# Fitting a nanobody to a charged, helical surface

How can one binder satisfy a surface where acidic and basic side chains lie beside greasy patches? That is the problem posed by this carboxymuconolactone decarboxylase-like domain-containing protein, whose site combines helices with an N-terminal loop.

Target sequence: MSREKTELPKTFVAFSDRFPELQDAHQQLGKVLADAGPLDEKSRALVKLGVCVGAGRESALKSHIRRSLELGITRKEIEHALVLGMNSIGFPATVAAWQWAQEALSKE

Starting nanobody: QWQLVESGGGLVQAGGSLRLSCTASGFTLSFYPMAWYRQTAGNEREWVAFISDEGTTNYAKSVKGRFTISRDNAKNTVYLQMNSLKPEDTAVYYCATLVDLPNDGDDYYYWGQGTPVTVSS

A model of the two together, with the target as the first chain:
Amino acid sequence: MSREKTELPKTFVAFSDRFPELQDAHQQLGKVLADAGPLDEKSRALVKLGVCVGAGRESALKSHIRRSLELGITRKEIEHALVLGMNSIGFPATVAAWQWAQEALSKE
Amino acid sequence: QWQLVESGGGLVQAGGSLRLSCTASGFTLSFYPMAWYRQTAGNEREWVAFISDEGTTNYAKSVKGRFTISRDNAKNTVYLQMNSLKPEDTAVYYCATLVDLPNDGDDYYYWGQGTPVTVSS
């Protein structure tokens, strides 16, 4: 994967040290959500992409695209997930998300 | 407090095998995806293998079929089994955990110190 490799911020480490139980609970929530139903890991990642498109959040979308590529999800699958909600969120929002996605996909 | 320590590197003949280990302390490995990268002098780090916190694996084309990534969450350890080694696999191997901060445009990595692997012809 071709993207900027940035060392973990000291503030994240300090928060984890200061509030270890909150950090553990937050991580455990992720596991509970993953186990709450029958969707497999790749399907859940694609759903998260759709959520990011609907929320209109550029950096979150790019981050979840990178996570999807790490799981072996294909560019075609990612692009399908990006456009699937156009009849719910509208054409302009979908095109904006698609444009942000091309930046993350070009760095593959 | 966070630490990743790689071990198992060394000198091996082409066609041979090595098993690398990466042990975490200061955090619980089972919550995080892990990856192996490698680097030769003067070059960028090259991704080698990935394992998700749920066990899904993915590999670089150059190592697929020869390398296997695995994790032992009870030992807070990730492994890279390297078989059918080639001279072009010679590099310093680093393990890393990926920490996504979704409201930031960058992926954050926590890196080990690296373990050198030399494959002689």

All structures and outcomes here come from computational prediction, with no experiment behind them. Residues are numbered sequentially along each chain, not by an antibody scheme. Each candidate mutates the best design so far and is compared with it; mutations are always in the binder.

## 1. F50→T

Can threonine replace F50 in CDR2, which rests against target E70 and L71? The modelled interface deteriorates. No reliable pose emerges, but threonine is probably too small to cover this patch.

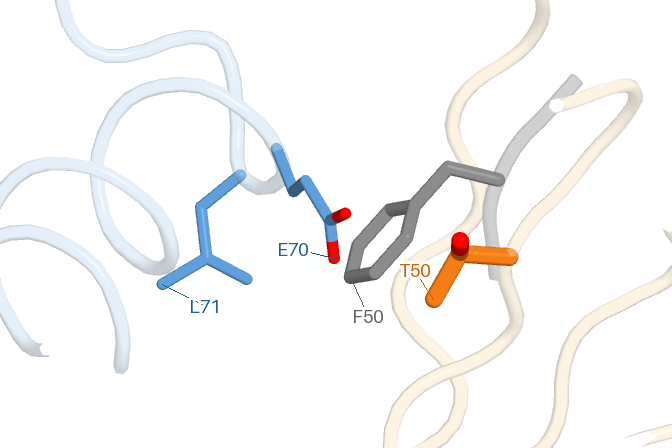
F50→T beside target E70 and L71, with the old side chain gray, the new one orange and target residues blue. Dashes in these pictures mark polar contacts in a single prediction; a bond that most other predictions lack is treated as absent in the text.

## 2. Y32→W

Y32 in CDR1 lies against target Q27, so what does a larger ring do? Computed binding is about the same. Tryptophan meets the same glutamine, apparently adding little, and tyrosine stays.

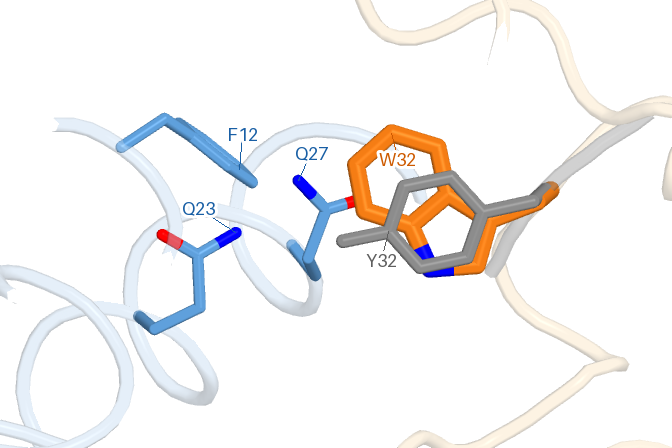
Y32→W with target F12, Q23 and Q27.

## 3. F31→S

What if F31 in CDR1, which covers target Q27 and K31, shrinks to serine? The modelled interface holds level, and F31 stays. Serine only grazes both residues, the pose shifts, and binder Y37 and Y109 each lose a contact with the target's N-terminal loop. The contacts do not explain this tolerance.

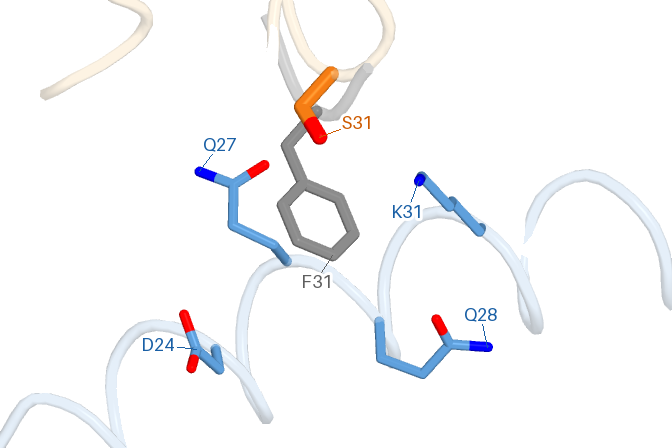
F31→S with target D24, Q27, Q28 and K31.

## 4. V99→W/D104→T

In CDR3, V99 touches target L8 and F12, while D104 has no steady partner. What does changing both do? Predicted binding hardly moves, and neither mutation is kept. W99 retains target L8 and makes a backbone hydrogen bond to target R67, while T104 brushes target S59. Lost packing on target F12 may offset these gains.

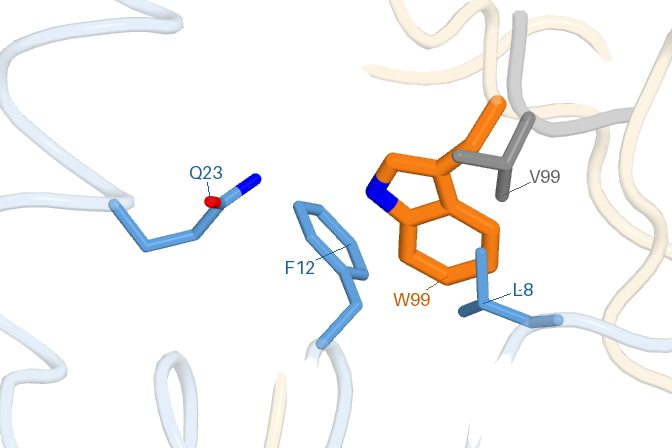
V99→W with target L8, F12 and Q23.

## 5. E54→I

E54 in CDR2 forms a salt bridge with target R44 but presses against the like-charged target E41. How does isoleucine fare? Computed binding goes down sharply. There is no dependable pose, but the salt bridge probably matters more than the repulsion.

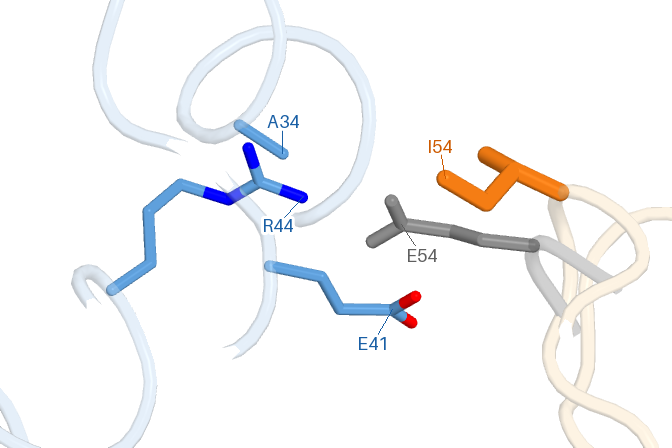
E54→I with target A34, E41 and R44.

## 6. P102→F/D107→E

In CDR3, P102 has no lasting contact, and D107 forms salt bridges with target R3 and R66. What do larger side chains bring? Predicted binding is similar, so neither is kept. F102 skims target H26, and E107 pairs with target R67 near the acidic target E70, seemingly trading one charge arrangement for another.

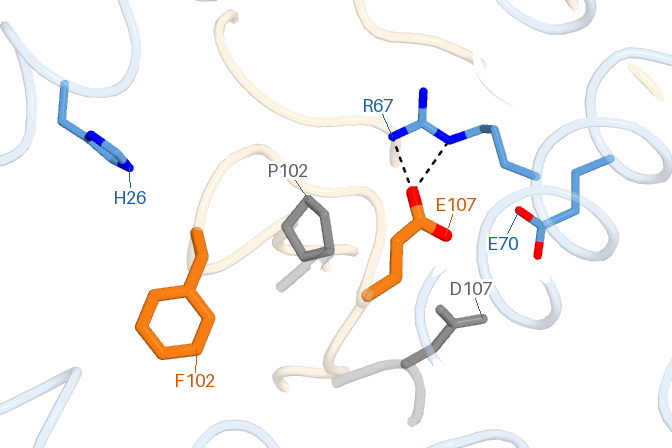
P102→F/D107→E with target H26, R67 and E70, the old binder laid onto the new pose.

## 7. T56→Y/N103→Y

T56 in CDR2 hydrogen-bonds to target E41 and touches target L71, whereas N103 in CDR3 has no regular partner. Do two tyrosines fit? This candidate is predicted to bind more weakly, and its pose is uncertain. Crowding at binder position 56 is plausible, but neither mutation is tested alone.

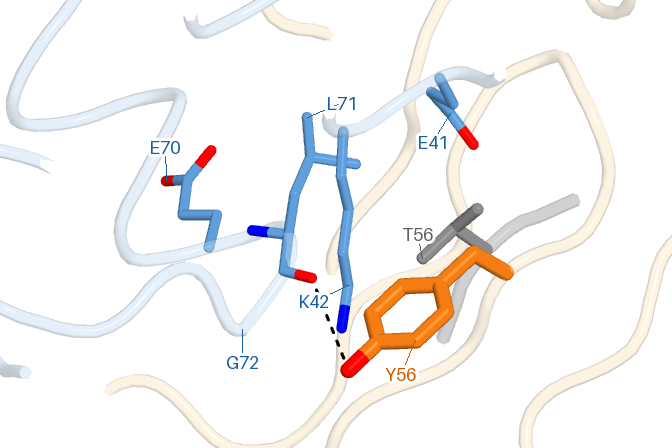
T56→Y with target E41, K42, E70, L71 and G72.

## 8. F50→R/V99→L

Binder F50 covers target E70 and L71, and binder V99 meets target L8 and F12. Can arginine and leucine take over? The modelled interface deteriorates greatly, leaving no trustworthy pose. Candidate 1 makes the lost ring a suspect, though leucine may contribute.

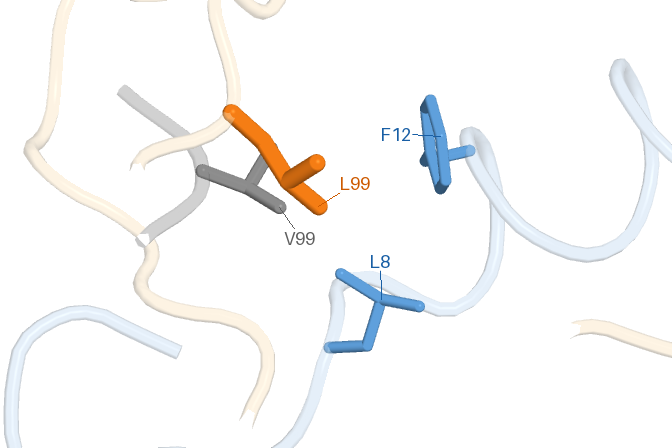
V99→L with target L8 and F12.

## 9. D100→R

D100 in CDR3 forms a salt bridge with target R67. What follows from reversing its charge? The modelled interface improves, making this the best design so far. R100 hydrogen-bonds to target S63 and lies along target S63, H64 and R67. Its longer reach appears to outweigh the nearby positive charge.

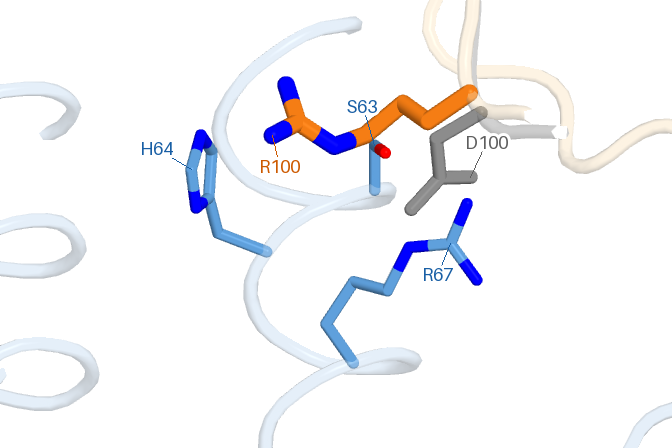
D100→R with target S63, H64 and R67.

## 10. S52→D

Can aspartate stand in for S52, a CDR2 residue hydrogen-bonded to target E41? The candidate is predicted to bind far more weakly. Its pose is unresolved, but the mutation likely replaces a hydrogen-bond donor with a charge that repels the glutamate.

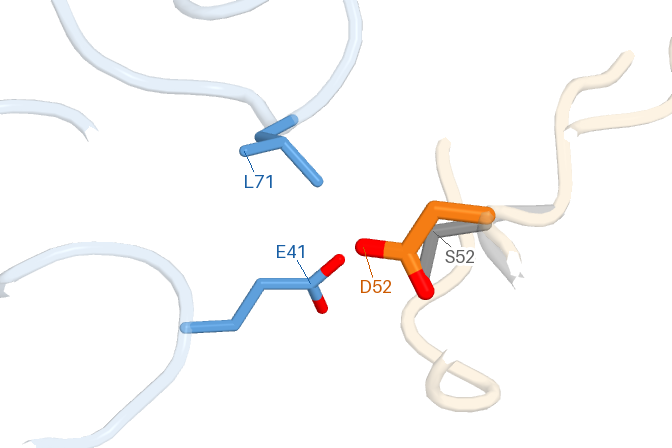
S52→D with target E41 and L71, the variant laid onto the earlier design's pose.

## 11. D106→S/D107→S

In CDR3, D106 grazes target R66, while D107 forms a salt bridge with it, close to target E70. What if both become neutral? Computed binding goes down. S106 brushes target S59 and S107 hydrogen-bonds to target S63, while binder R100 loses packing on target S63 and R67. The missing salt bridge may be responsible, though the two mutations are not separated.

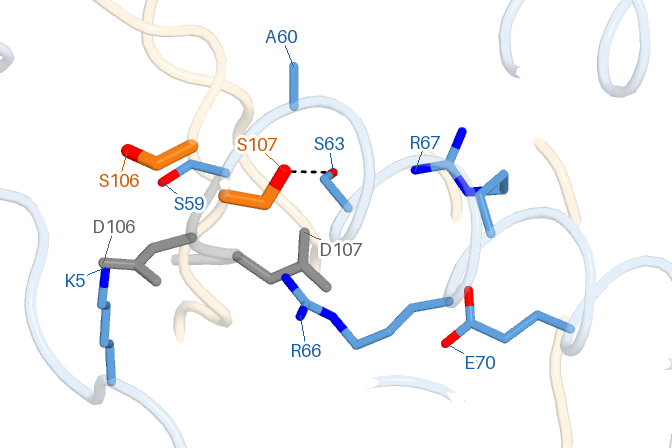
D106→S/D107→S with target K5, S59, A60, S63, R66, R67 and E70.

## 12. P33→D

P33 in CDR1 scarcely reaches target R67. How does an acid behave there? Computed binding goes up, and D33 is carried forward with R100. D33 forms a salt bridge with target R67, despite lying near target E70. Binder D53 also pairs with that arginine, and binder R100 with that glutamate, suggesting a better-matched charge network.

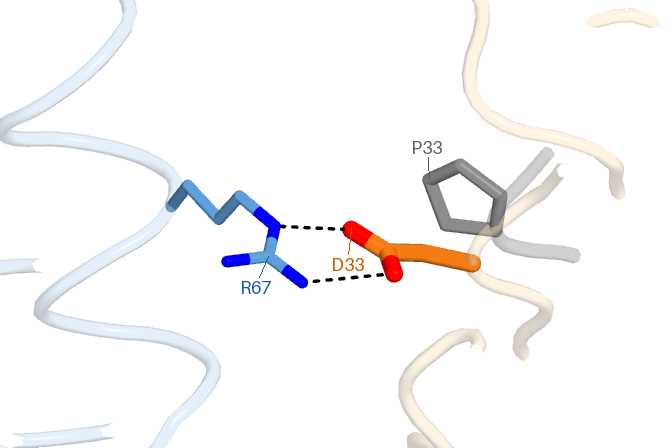
P33→D with target R67.

## 13. L101→D

L101 in CDR3 sits against target P9 and F12. What does a charge do here? Predicted binding is essentially unchanged, so leucine remains. D101 keeps only target P9. New links from binder R100 to target S63 and binder D106 to target R66 may compensate.

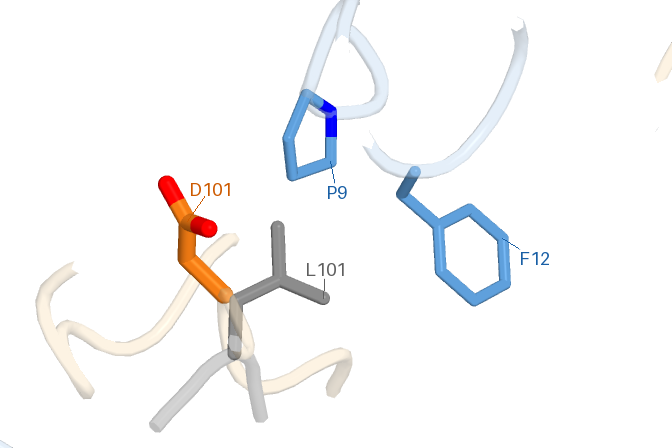
L101→D with target P9 and F12.

## 14. G105→L

G105 in CDR3 hydrogen-bonds through its backbone to target R66. What does adding a side chain do? The modelled interface deteriorates. Leucine settles against target S59, but the backbone bond disappears, perhaps because it depends on glycine's flexibility.

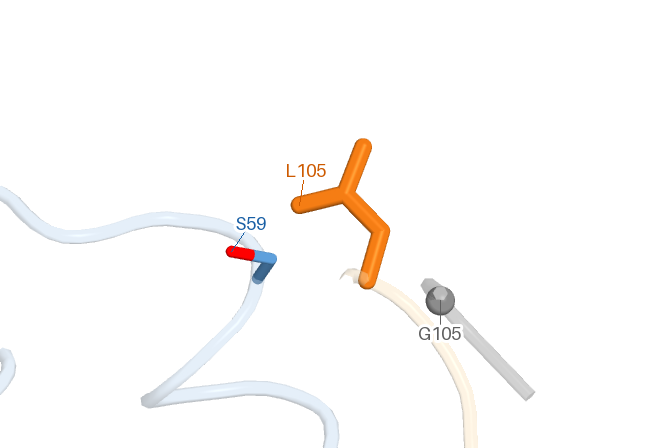
G105→L with target S59.

## 15. F50→M

Can methionine, also hydrophobic, do the work of binder F50 on target E70 and L71? Computed binding goes down steeply. Methionine still touches both, but binder R100 loses its salt bridge to target E70. Together with the threonine and arginine candidates, this suggests that the site prefers a flat, rigid ring.

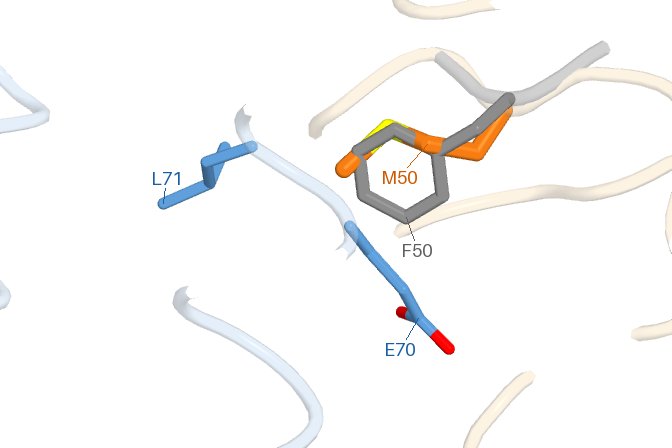
F50→M with target E70 and L71.

## 16. N58→Q

N58 in CDR2 hydrogen-bonds to the backbone of target E70. Does a longer amide matter? The modelled interface is comparable, and asparagine is retained. Q58 only skims target E70, L71 and G72, so that bond seems dispensable.

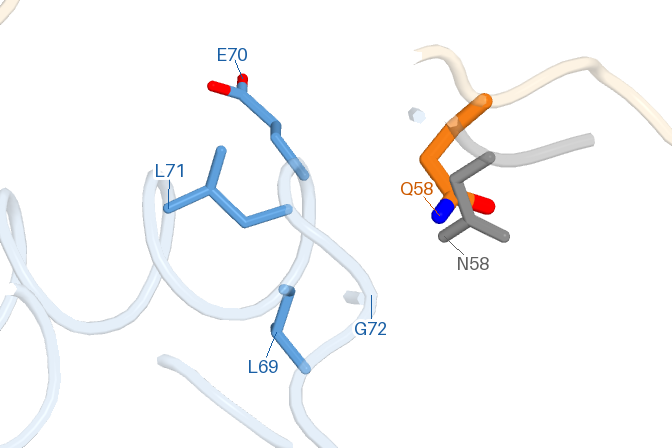
N58→Q with target L69, E70, L71 and G72.

## 17. D107→E

Binder D107 now hydrogen-bonds to target S63 and pairs with target R66. What does lengthening it do? Computed binding stays level, and aspartate is kept. E107 makes a backbone hydrogen bond to target S63 but loses the salt bridge and approaches target E70. New contacts from binder W2 to target F12, V13 and S16 may balance this.

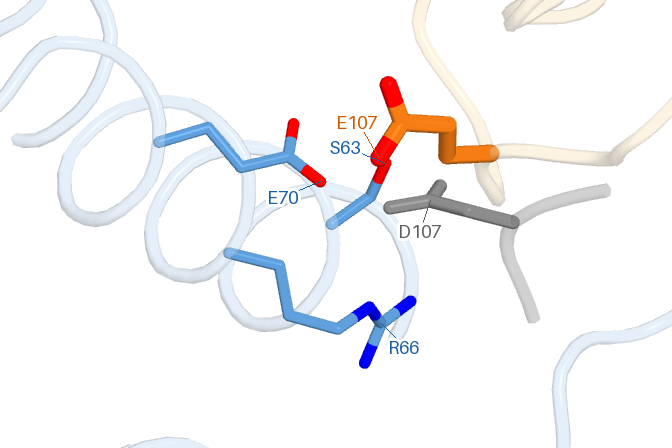
D107→E with target S63, R66 and E70.

## 18. S30→A/D106→S

S30 in CDR1 lightly touches target K31, as D106 in CDR3 does target R66. What comes of changing both? The candidate is predicted to bind more tightly, and both mutations are kept. The A30 backbone hydrogen-bonds to target K31, while S106 has no steady partner. Binder Q1 gains a backbone bond to target D17, and binder W2 meets target F12 and V13. These additions may explain the gain, but neither mutation can claim it alone.

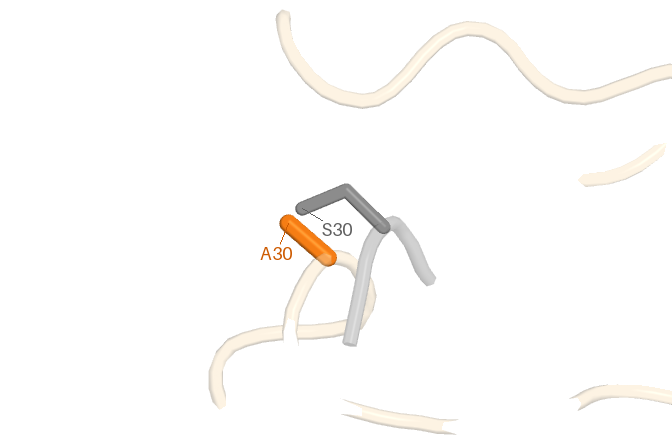
S30→A, with no target residue close enough to be drawn.

## What this target wants

Candidate 18 is the best overall. It carries S30→A/P33→D/D100→R/D106→S, has a confidently modelled interface, and is predicted to bind far more tightly than the start.

Final sequence: QWQLVESGGGLVQAGGSLRLSCTASGFTLAFYDMAWYRQTAGNEREWVAFISDEGTTNYAKSVKGRFTISRDNAKNTVYLQMNSLKPEDTAVYYCATLVRLPNDGSDYYYWGQGTPVTVSS

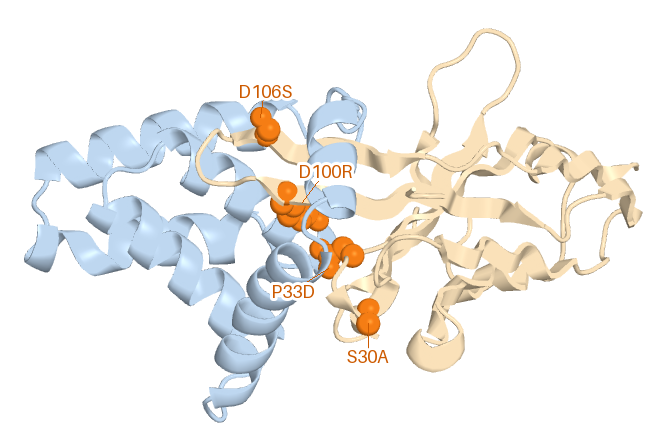
The final complex, with the target pale blue, the binder pale orange and side chains that differ from the start as orange spheres.

In CDR2, the predictions favor an aromatic ring at position 50 against target E70 and L71, a small hydrogen-bond donor at 52 for target E41, and an acid at 54 for target R44. Around target R67 and E70, they favor aspartate at binder position 33 and arginine at 100. Target R66 appears best served by glycine at binder position 105 and probably an acid at 107.

Binder W2, V99 and the aromatic run from Y108 to W111 cover the target's N-terminal region in the model, though most of these go untested. Binder positions 31, 32, 58 and 101 tolerate the mutations tried without benefiting.

The predictions argue against removing the ring at binder position 50, placing an acid at 52, trading the charge at 54 for a hydrophobic group, or adding bulk at 105.